# An antibody Fv against a Sphingomonas STAS/SEC14 domain protein

A histidine on a loop near the start of the target chain meets two antibody loops at once. It belongs to a STAS/SEC14 domain-containing protein from Sphingomonas, and the sequence used here may be just one domain. Nothing was tested at the bench: all structures and effects on binding are computed predictions.

Target: MYDVSFDHDAQLLAIRWHRIFTPDEVVAYTRDVMRQFLAAHFRPGYRLMIDMSACGPQAQETLAALAQHMGPFPKASRIAIVAISAVLRGQVRRVMTQSYMRLFDDAAAARGWVVE

Starting antibody: VH: QVQLQESGPGLVKPSETLSLTCTVSGGSIRGQLWSWIRQPPGKGLEWIGYIIASGNTGYNPSLKSRVTISVDTAKNQFSLNLNSVTAADTAVYYCARGQYEGRRGNTITKVEDVWGQGTPVTVSS VL: DIVMTQSPLSLPVTPGEPASMSCRSSQSLDYPYGISVLDWYLQKPGQSPQLLIYLASNRASGVSDRFSGSGSGTNFTLKISRVEAEDVGVYYCMQRSTDPYTFGPGTKVDIK

This is the structural model for those sequences.
Amino acid sequence: MYDVSFDHDAQLLAIRWHRIFTPDEVVAYTRDVMRQFLAAHFRPGYRLMIDMSACGPQAQETLAALAQHMGPFPKASRIAIVAISAVLRGQVRRVMTQSYMRLFDDAAAARGWVVE
Amino acid sequence: QVQLQESGPGLVKPSETLSLTCTVSGGSIRGQLWSWIRQPPGKGLEWIGYIIASGNTGYNPSLKSRVTISVDTAKNQFSLNLNSVTAADTAVYYCARGQYEGRRGNTITKVEDVWGQGTPVTVSS
Amino acid sequence: DIVMTQSPLSLPVTPGEPASMSCRSSQSLDYPYGISVLDWYLQKPGQSPQLLIYLASNRASGVSDRFSGSGSGTNFTLKISRVEAEDVGVYYCMQRSTDPYTFGPGTKVDIK
Repeated sequence: MYDVSFDHDAQLLAIRWHRIFTPDEVVAYTRDVMRQFLAAHFRPGYRLMIDMSACGPQAQETLAALAQHMGPFPKASRIAIVAISAVLRGQVRRVMTQSYMRLFDDAAAARGWVVE
Repeated sequence: QVQLQESGPGLVKPSETLSLTCTVSGGSIRGQLWSWIRQPPGKGLEWIGYIIASGNTGYNPSLKSRVTISVDTAKNQFSLNLNSVTAADTAVYYCARGQYEGRRGNTITKVEDVWGQGTPVTVSS
Repeated sequence: DIVMTQSPLSLPVTPGEPASMSCRSSQSLDYPYGISVLDWYLQKPGQSPQLLIYLASNRASGVSDRFSGSGSGTNFTLKISRVEAEDVGVYYCMQRSTDPYTFGPGTKVDIK
């Protein structure tokens, strides 16, 4: 469903989504990522990269669940999101309201910027 | 598997600097969080601080004015310097890695810590 | 600094019987999603500490299922379902929710 990696040197949490989530899967996802975050001794102020390049458009109820359940997650200092589909990019842009967030269509460019 | 070994003098004179090195073998120092912890004789554990390979550190405020932790990625080592030592700094000093290891693909599947054996340091004239 | 306390400080045990010890913090260790950032360590005689339980209730790799952790907020418990001779040592709780990381004073477990 998704891949998670931690790089302490870059202070980077990198997540790759392999497919679309259901709303119930969002709840399990946020708890699992939080558990791994704390087990890895990560801290607020980290860098976050989410690679959604393998994903198509998300259901509206899934986007709402993500917005709700990710709110309490420790705050990143930069967030890079990779999305290829024009529809998905539009969906992501509507929920990316923070100045420290950027949308990319290339994973290498995203990684380069987020770890700056 | 990753192993840690502390090294340094076991006896340090008051007012001098305690210098210890932790050598990491069986794995890379990169991408991990590395800590120093001490235990005075007959007492509990006290966290000293941590370092990551980029050089970023965090220190216990009670020691911050006297402590420096550094890393040498080429030698796969990290070090502790504690200045102006007194008898209160007599302890066993441990180095340790943060708490997770082992992934299957992209999910942490094992959580364990790794500690060195500890090195006793006495501060005495 | 978050102050950690443990009780009892000394816990004589009989092999084969259960044992229980508690840890308390001066402020909540809770994070979102029902996770508490409290770890338990065992230091056997003459050895370095070793992780037993992380995030209040998760056993570390290789740790016997005789050990279990529970609790949330400021109150945490470590239980041993059936004590064995190898369980002798000092048990420390540690919080890492807030810097600096702080340890409790330890519960010393000895055979009666």

Numbering is sequential along each chain, not by an antibody scheme. Antibody residues are marked heavy-chain or light-chain; unmarked residues are the target's.

The histidine is H8. At the start, the heavy chain meets H8, D9, Q36 and the stretch from A39 to H41. The light chain covers the helix from T30 to A39 and reaches H41, R43, H69, P72 and F73. Each mutant is built on and compared with the reference, the best design so far.

## The heavy chain around H8 and H41

Q: What does heavy-chain L33->H do?

A: The modelled interaction stays about the same. The CDR-H1 leucine lies against H8, whereas the histidine turns to H41. Elsewhere, heavy-chain E101 gains a salt bridge with R35, but the new contacts bring no net benefit. Leucine stays.

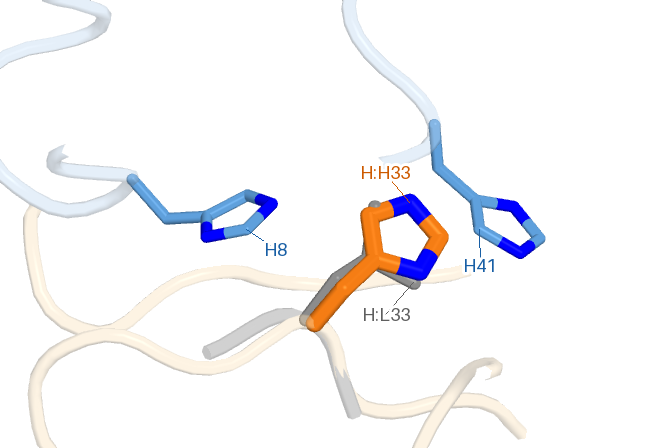
Heavy-chain L33->H near H8 and H41, with the old side chain gray, the new one orange and target residues blue. Each close-up shows one of several predicted models, with close polar atoms joined by dashes; only those that persist from model to model count as bonds in the text.

Q: How does heavy-chain Q99->L fare?

A: Predicted binding hardly moves. In CDR-H3, glutamine rests against H41, while leucine meets A39 and hydrogen-bonds to H41 through its backbone. Heavy-chain R30 gains a salt bridge with D9, but heavy-chain L33 and I52 leave H8. Gains and losses may cancel, and the reference is unchanged.

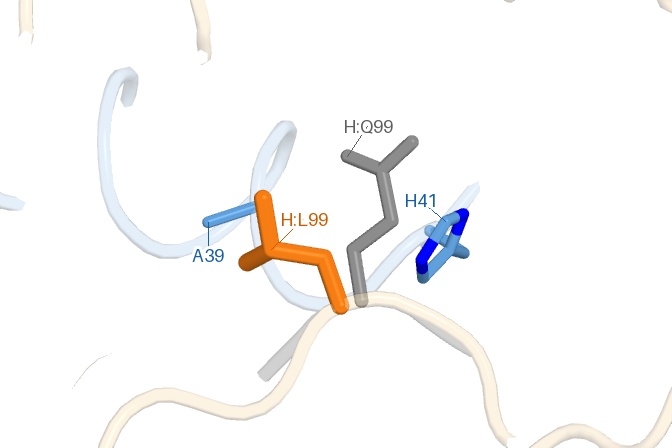
Heavy-chain Q99->L with A39 and H41.

Q: What follows from heavy-chain G98->S + G102->S?

A: The modelled interaction gets stronger. Neither CDR-H3 glycine has a lasting contact. Heavy-chain S98 now sits against H41, and heavy-chain S102 grazes V4. Serine adds little bulk and restricts the backbone more than glycine, so it may steady the loop, though the two replacements cannot be credited separately. Both enter the reference.

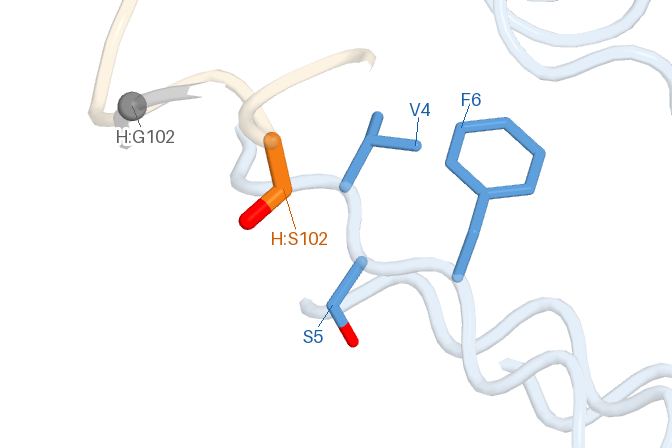
Heavy-chain G102->S near V4, S5 and F6, with the old binder laid onto the new pose.

## CDR-H3, CDR-H1 and the light chain at the helix

Q: What happens with heavy-chain R103->W + light-chain Y33->K?

A: The modelled interaction becomes much weaker. Tryptophan touches V4 and hydrogen-bonds to Q36, but gives up the arginine's salt bridge with D32. In CDR-L1, lysine still reaches T30, R31 and M34 and bonds to H69, yet it lacks the tyrosine's flat ring and brings positive charge near R31. Either replacement could be responsible, and neither is kept.

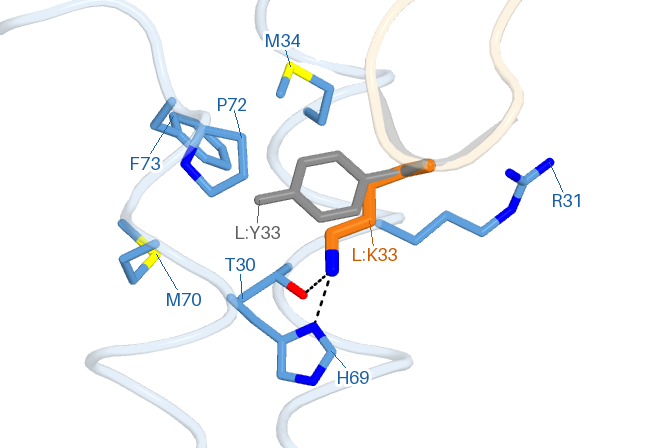
Light-chain Y33->K among T30, R31, M34, H69, P72 and F73.

Q: What about heavy-chain S98->T?

A: There is no clear change in the modelled interaction. Serine leans on H41, while threonine makes a backbone hydrogen bond to it. Heavy-chain E101 gains A39 as heavy-chain I108 loses R35. Either small hydroxyl side chain seems to fit, and serine remains.

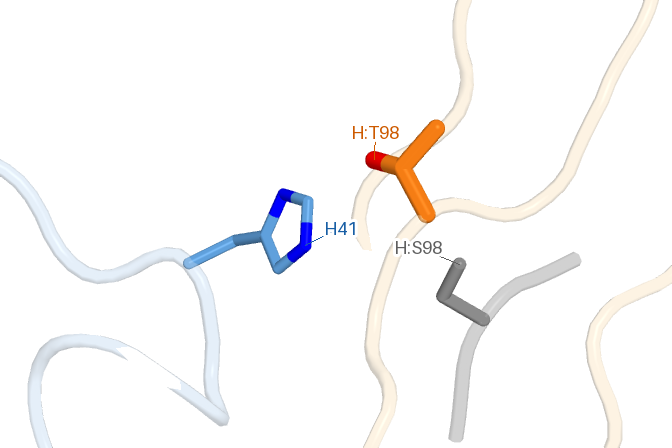
Heavy-chain S98->T beside H41.

Q: How does heavy-chain I108->P + light-chain Y33->N compare?

A: This mutant is predicted to bind more weakly. Proline loses the isoleucine's contact with R35. Asparagine only brushes R31, where tyrosine lies against T30, R31 and M34, and light-chain P32 also leaves M34. Both replacements uncover the helix, a plausible cause of the decline. The reference stands.

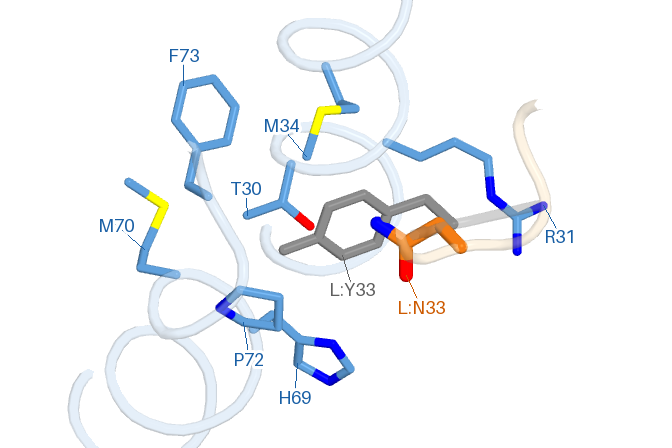
Light-chain Y33->N with T30, R31, M34, H69 and F73.

Q: What comes of heavy-chain Q32->R + R104->K?

A: The modelled interaction holds level. Both positions are peripheral: heavy-chain R32 skims F6, H8 and D9 where glutamine skimmed H8, and heavy-chain K104 adds only a light touch on Y2 to that on D3. Heavy-chain R103 and G105 gain backbone bonds with V4 and Y2, while heavy-chain Y50 and I108 lose R43 and R35. The pair is set aside.

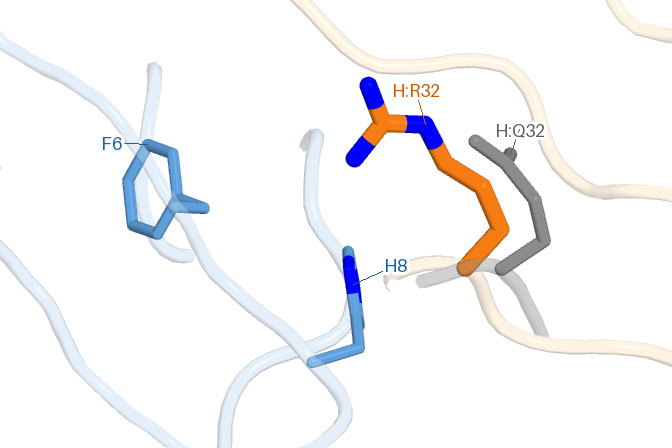
Heavy-chain Q32->R near F6 and H8.

## CDR-H2 and the light chain, from H8 to R43 and H69

Q: What is the effect of heavy-chain I52->T + G58->R?

A: Together they strengthen the modelled interaction. Threonine settles against H8, which isoleucine only grazes in the reference, and nearby heavy-chain S54 gains a hydrogen bond to the D9 backbone. Arginine reaches R43, which glycine did not, despite the like charges; heavy-chain Y50 and light-chain Y101 lose their hold on it. A closer CDR-H2 fit may explain the gain, but neither replacement is isolated. Both are carried forward.

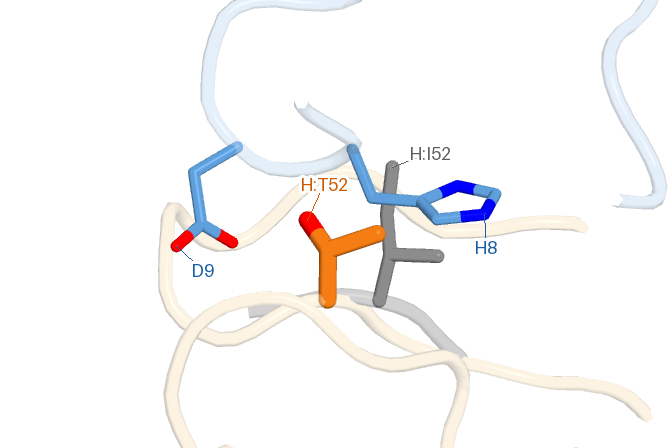
Heavy-chain I52->T beside H8 and D9.

Q: What does heavy-chain R58->Y change?

A: Predicted strength is essentially unchanged. Tyrosine also rests against R43, without the like charge, and light-chain Y101 regains its hydrogen bond there. Since this brings no benefit, charge seems to matter little at this position. Arginine stays.

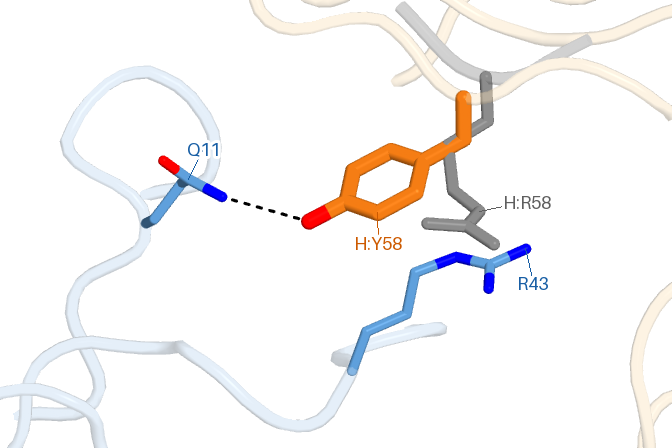
Heavy-chain R58->Y with Q11 and R43.

Q: How does heavy-chain T52->Y turn out?

A: It weakens the modelled interaction. Tyrosine keeps the contact with H8 and extends to Q11, but heavy-chain L33 loses H8. The large ring probably crowds a space that threonine shares with its neighbour, so threonine is retained.

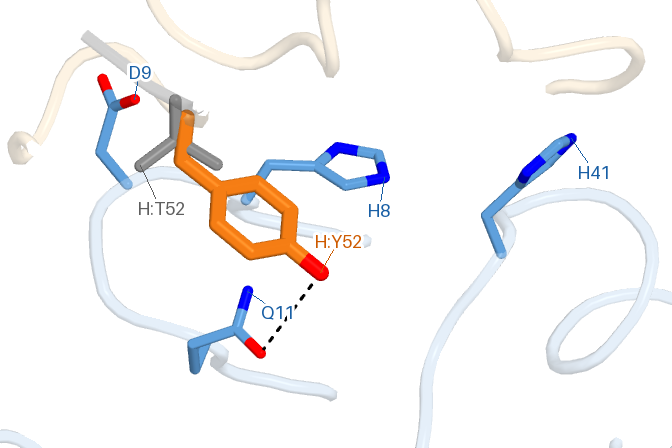
Heavy-chain T52->Y among H8, D9, Q11 and H41.

Q: What happens with light-chain Y33->R + D99->R?

A: A weaker modelled interaction results. Light-chain R33 keeps M34 and hydrogen-bonds to H69, but loses the tyrosine's contacts with T30, R31 and P72. In CDR-L3, the aspartate's salt bridge with R43 becomes a meeting of like charges, and heavy-chain R58 leaves R43. Both the lost ring and the reversed charge may contribute. Neither replacement is adopted.

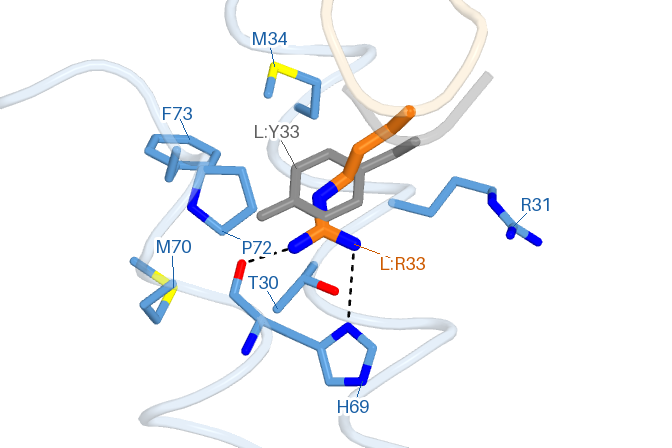
Light-chain Y33->R among T30, R31, M34, H69 and P72.

## CDR-H3, the target's first strand and the H8 loop

Q: What does heavy-chain Q99->L do in the present reference?

A: Here the modelled interaction grows stronger. Glutamine has no stable contact in this background, whereas leucine lightly touches A39, A40 and H41, and heavy-chain E101 gains Q36. A nonpolar side chain may suit the alanines, though such faint contacts explain little. The same replacement was neutral earlier, so its value appears to depend on its surroundings. It joins the reference.

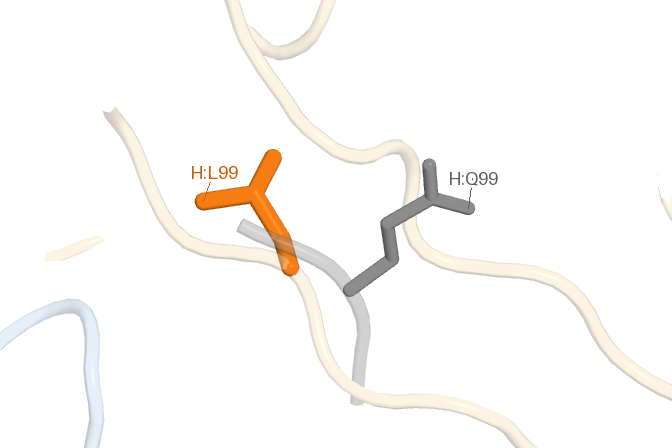
Heavy-chain Q99->L, with no target residue close enough to draw.

Q: What follows from heavy-chain S102->A + G105->F?

A: The modelled interaction weakens. Serine grazes V4 and Q36, and glycine makes backbone hydrogen bonds with Y2 and D3; neither new residue holds any contact. Heavy-chain Y100 also leaves F6 and H8, and heavy-chain G31 loses its bond to H8. The loop seems to shift away from the strand, and the mutant is dropped.

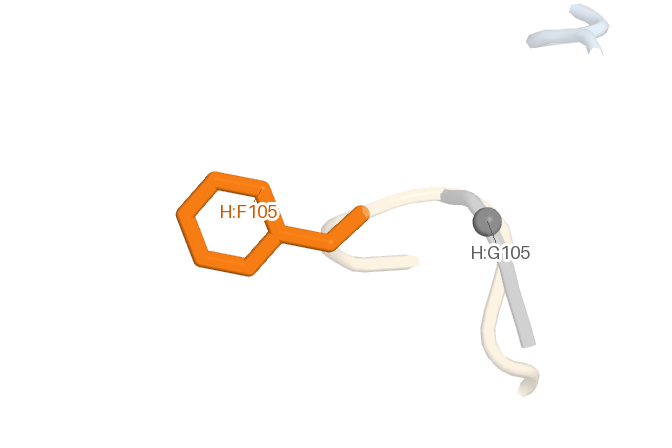
Heavy-chain G105->F, with the old binder laid onto the new pose and no target residue close enough to draw.

Q: How does heavy-chain S102->N + R104->A fare?

A: Predicted binding gets weaker. The serine's light contacts with V4 and Q36 vanish, as do the arginine's with Y2 and D3. Again heavy-chain Y100 loses F6 and H8, and heavy-chain G31 loses H8. Even residues that hardly meet the target may help position the loop. The reference keeps both originals.

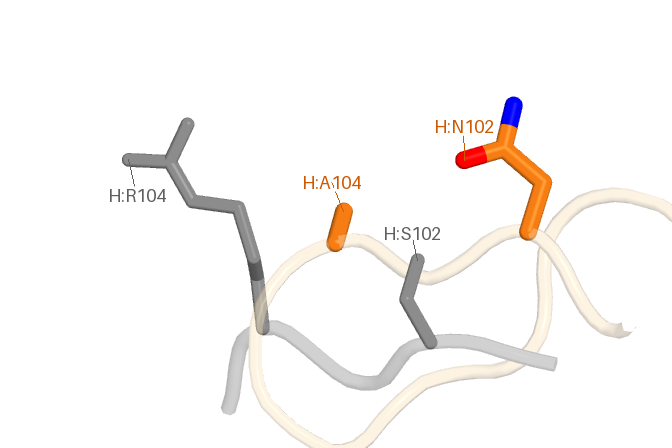
Heavy-chain S102->N + R104->A, with the old binder laid onto the new pose and no target residue close enough to draw.

Q: What about heavy-chain T52->R + light-chain Y31->T?

A: The modelled interaction is far weaker. Arginine touches H8 and Q11 and bonds to the H41 backbone, but heavy-chain G31 and L33 lose H8, and heavy-chain S54 loses its bond to the D9 backbone. Light-chain T31 meets M34 and L38 as tyrosine does. Crowding at heavy-chain 52 would echo the tyrosine mutant there, though the smaller light-chain residue may also cost something. Neither is kept.

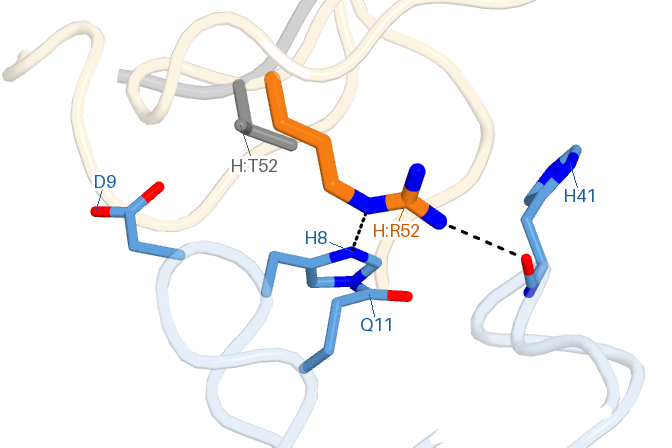
Heavy-chain T52->R among H8, D9, Q11 and H41.

Q: What comes of heavy-chain T52->S + R103->Y?

A: This pair greatly weakens the modelled interaction. Serine still meets H8. Tyrosine bonds to R35 and touches Q36, but forfeits the arginine's salt bridge with D32, its contacts with Y2 and V4, and its backbone bond to V4. Heavy-chain Y100 also leaves F6 and H8. The contacts point mainly to the lost arginine, without clearing the serine. The reference stands.

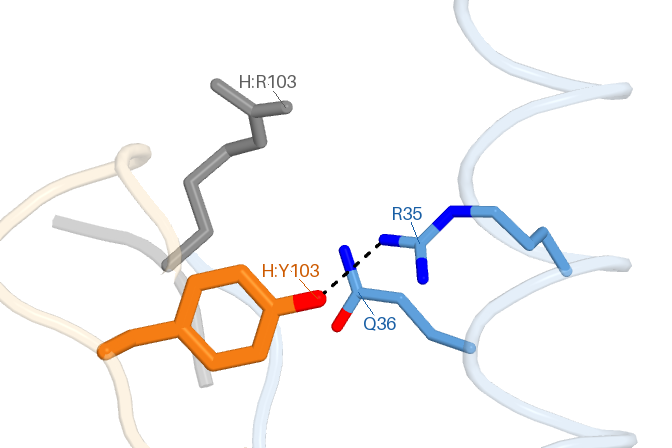
Heavy-chain R103->Y near R35 and Q36, with the old binder laid onto the new pose.

Q: What does heavy-chain G105->K do?

A: It makes the modelled interaction weaker. Lysine finds no lasting partner, even with acidic D3 in the vicinity, and the glycine's backbone bonds with Y2 and D3 disappear. Heavy-chain Y100 and G31 again lose H8. As phenylalanine also lost these bonds, the loop probably needs glycine's small size or backbone freedom. Glycine stays.

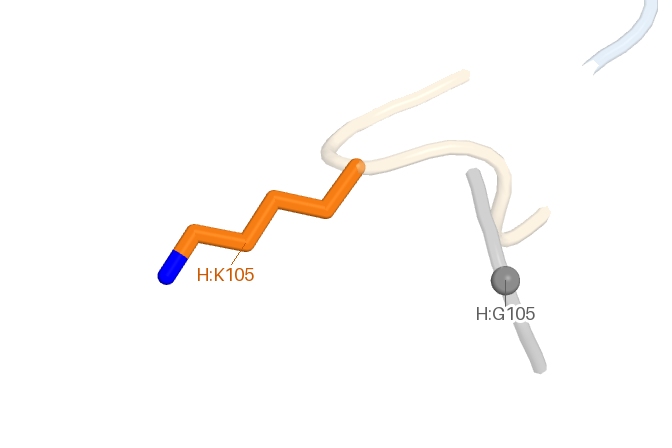
Heavy-chain G105->K, with the old binder laid onto the new pose and no target residue close enough to draw.

## What this target wants from a binder

The best design carries heavy-chain I52->T + G58->R + G98->S + Q99->L + G102->S, with the light chain unchanged. Its modelled interaction is far stronger than the starting antibody's, and the interface is predicted with confidence.

Final antibody: VH: QVQLQESGPGLVKPSETLSLTCTVSGGSIRGQLWSWIRQPPGKGLEWIGYITASGNTRYNPSLKSRVTISVDTAKNQFSLNLNSVTAADTAVYYCARSLYESRRGNTITKVEDVWGQGTPVTVSS VL: DIVMTQSPLSLPVTPGEPASMSCRSSQSLDYPYGISVLDWYLQKPGQSPQLLIYLASNRASGVSDRFSGSGSGTNFTLKISRVEAEDVGVYYCMQRSTDPYTFGPGTKVDIK

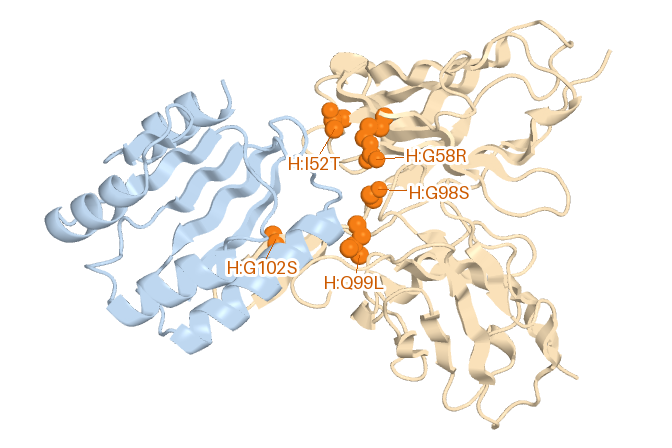
The final complex, with the target pale blue, the binder pale orange and side chains that differ from the start as orange spheres.

On the helix, the predictions favor aromatic and nonpolar cover. Light-chain Y33 lies among T30, R31, M34, H69, P72 and F73, while light-chain Y31, I35, V37 and L55 surround L38. Every mutant lacking light-chain Y33 is predicted to be weaker, although each carries a second replacement.

Along the first strand, they favor backbone pairing by heavy-chain G105 and R103, with that arginine also bridging to D32 and heavy-chain Y100 lying against F6 and H8. Heavy-chain S102 and R104 may support this arrangement. Near A39 to H41, they favor serine or threonine at heavy-chain 98 and, in this background, leucine at heavy-chain 99.

At H8, they favor compact heavy-chain T52, which leaves room for heavy-chain L33 and for hydrogen bonds to D9. Beside R43, heavy-chain 58 accepts either arginine or tyrosine.

The predictions argue against bulk at heavy-chain 52 or 105 and, less certainly because the replacements came in pairs, against an aromatic at heavy-chain 103 or a positive charge at light-chain 99.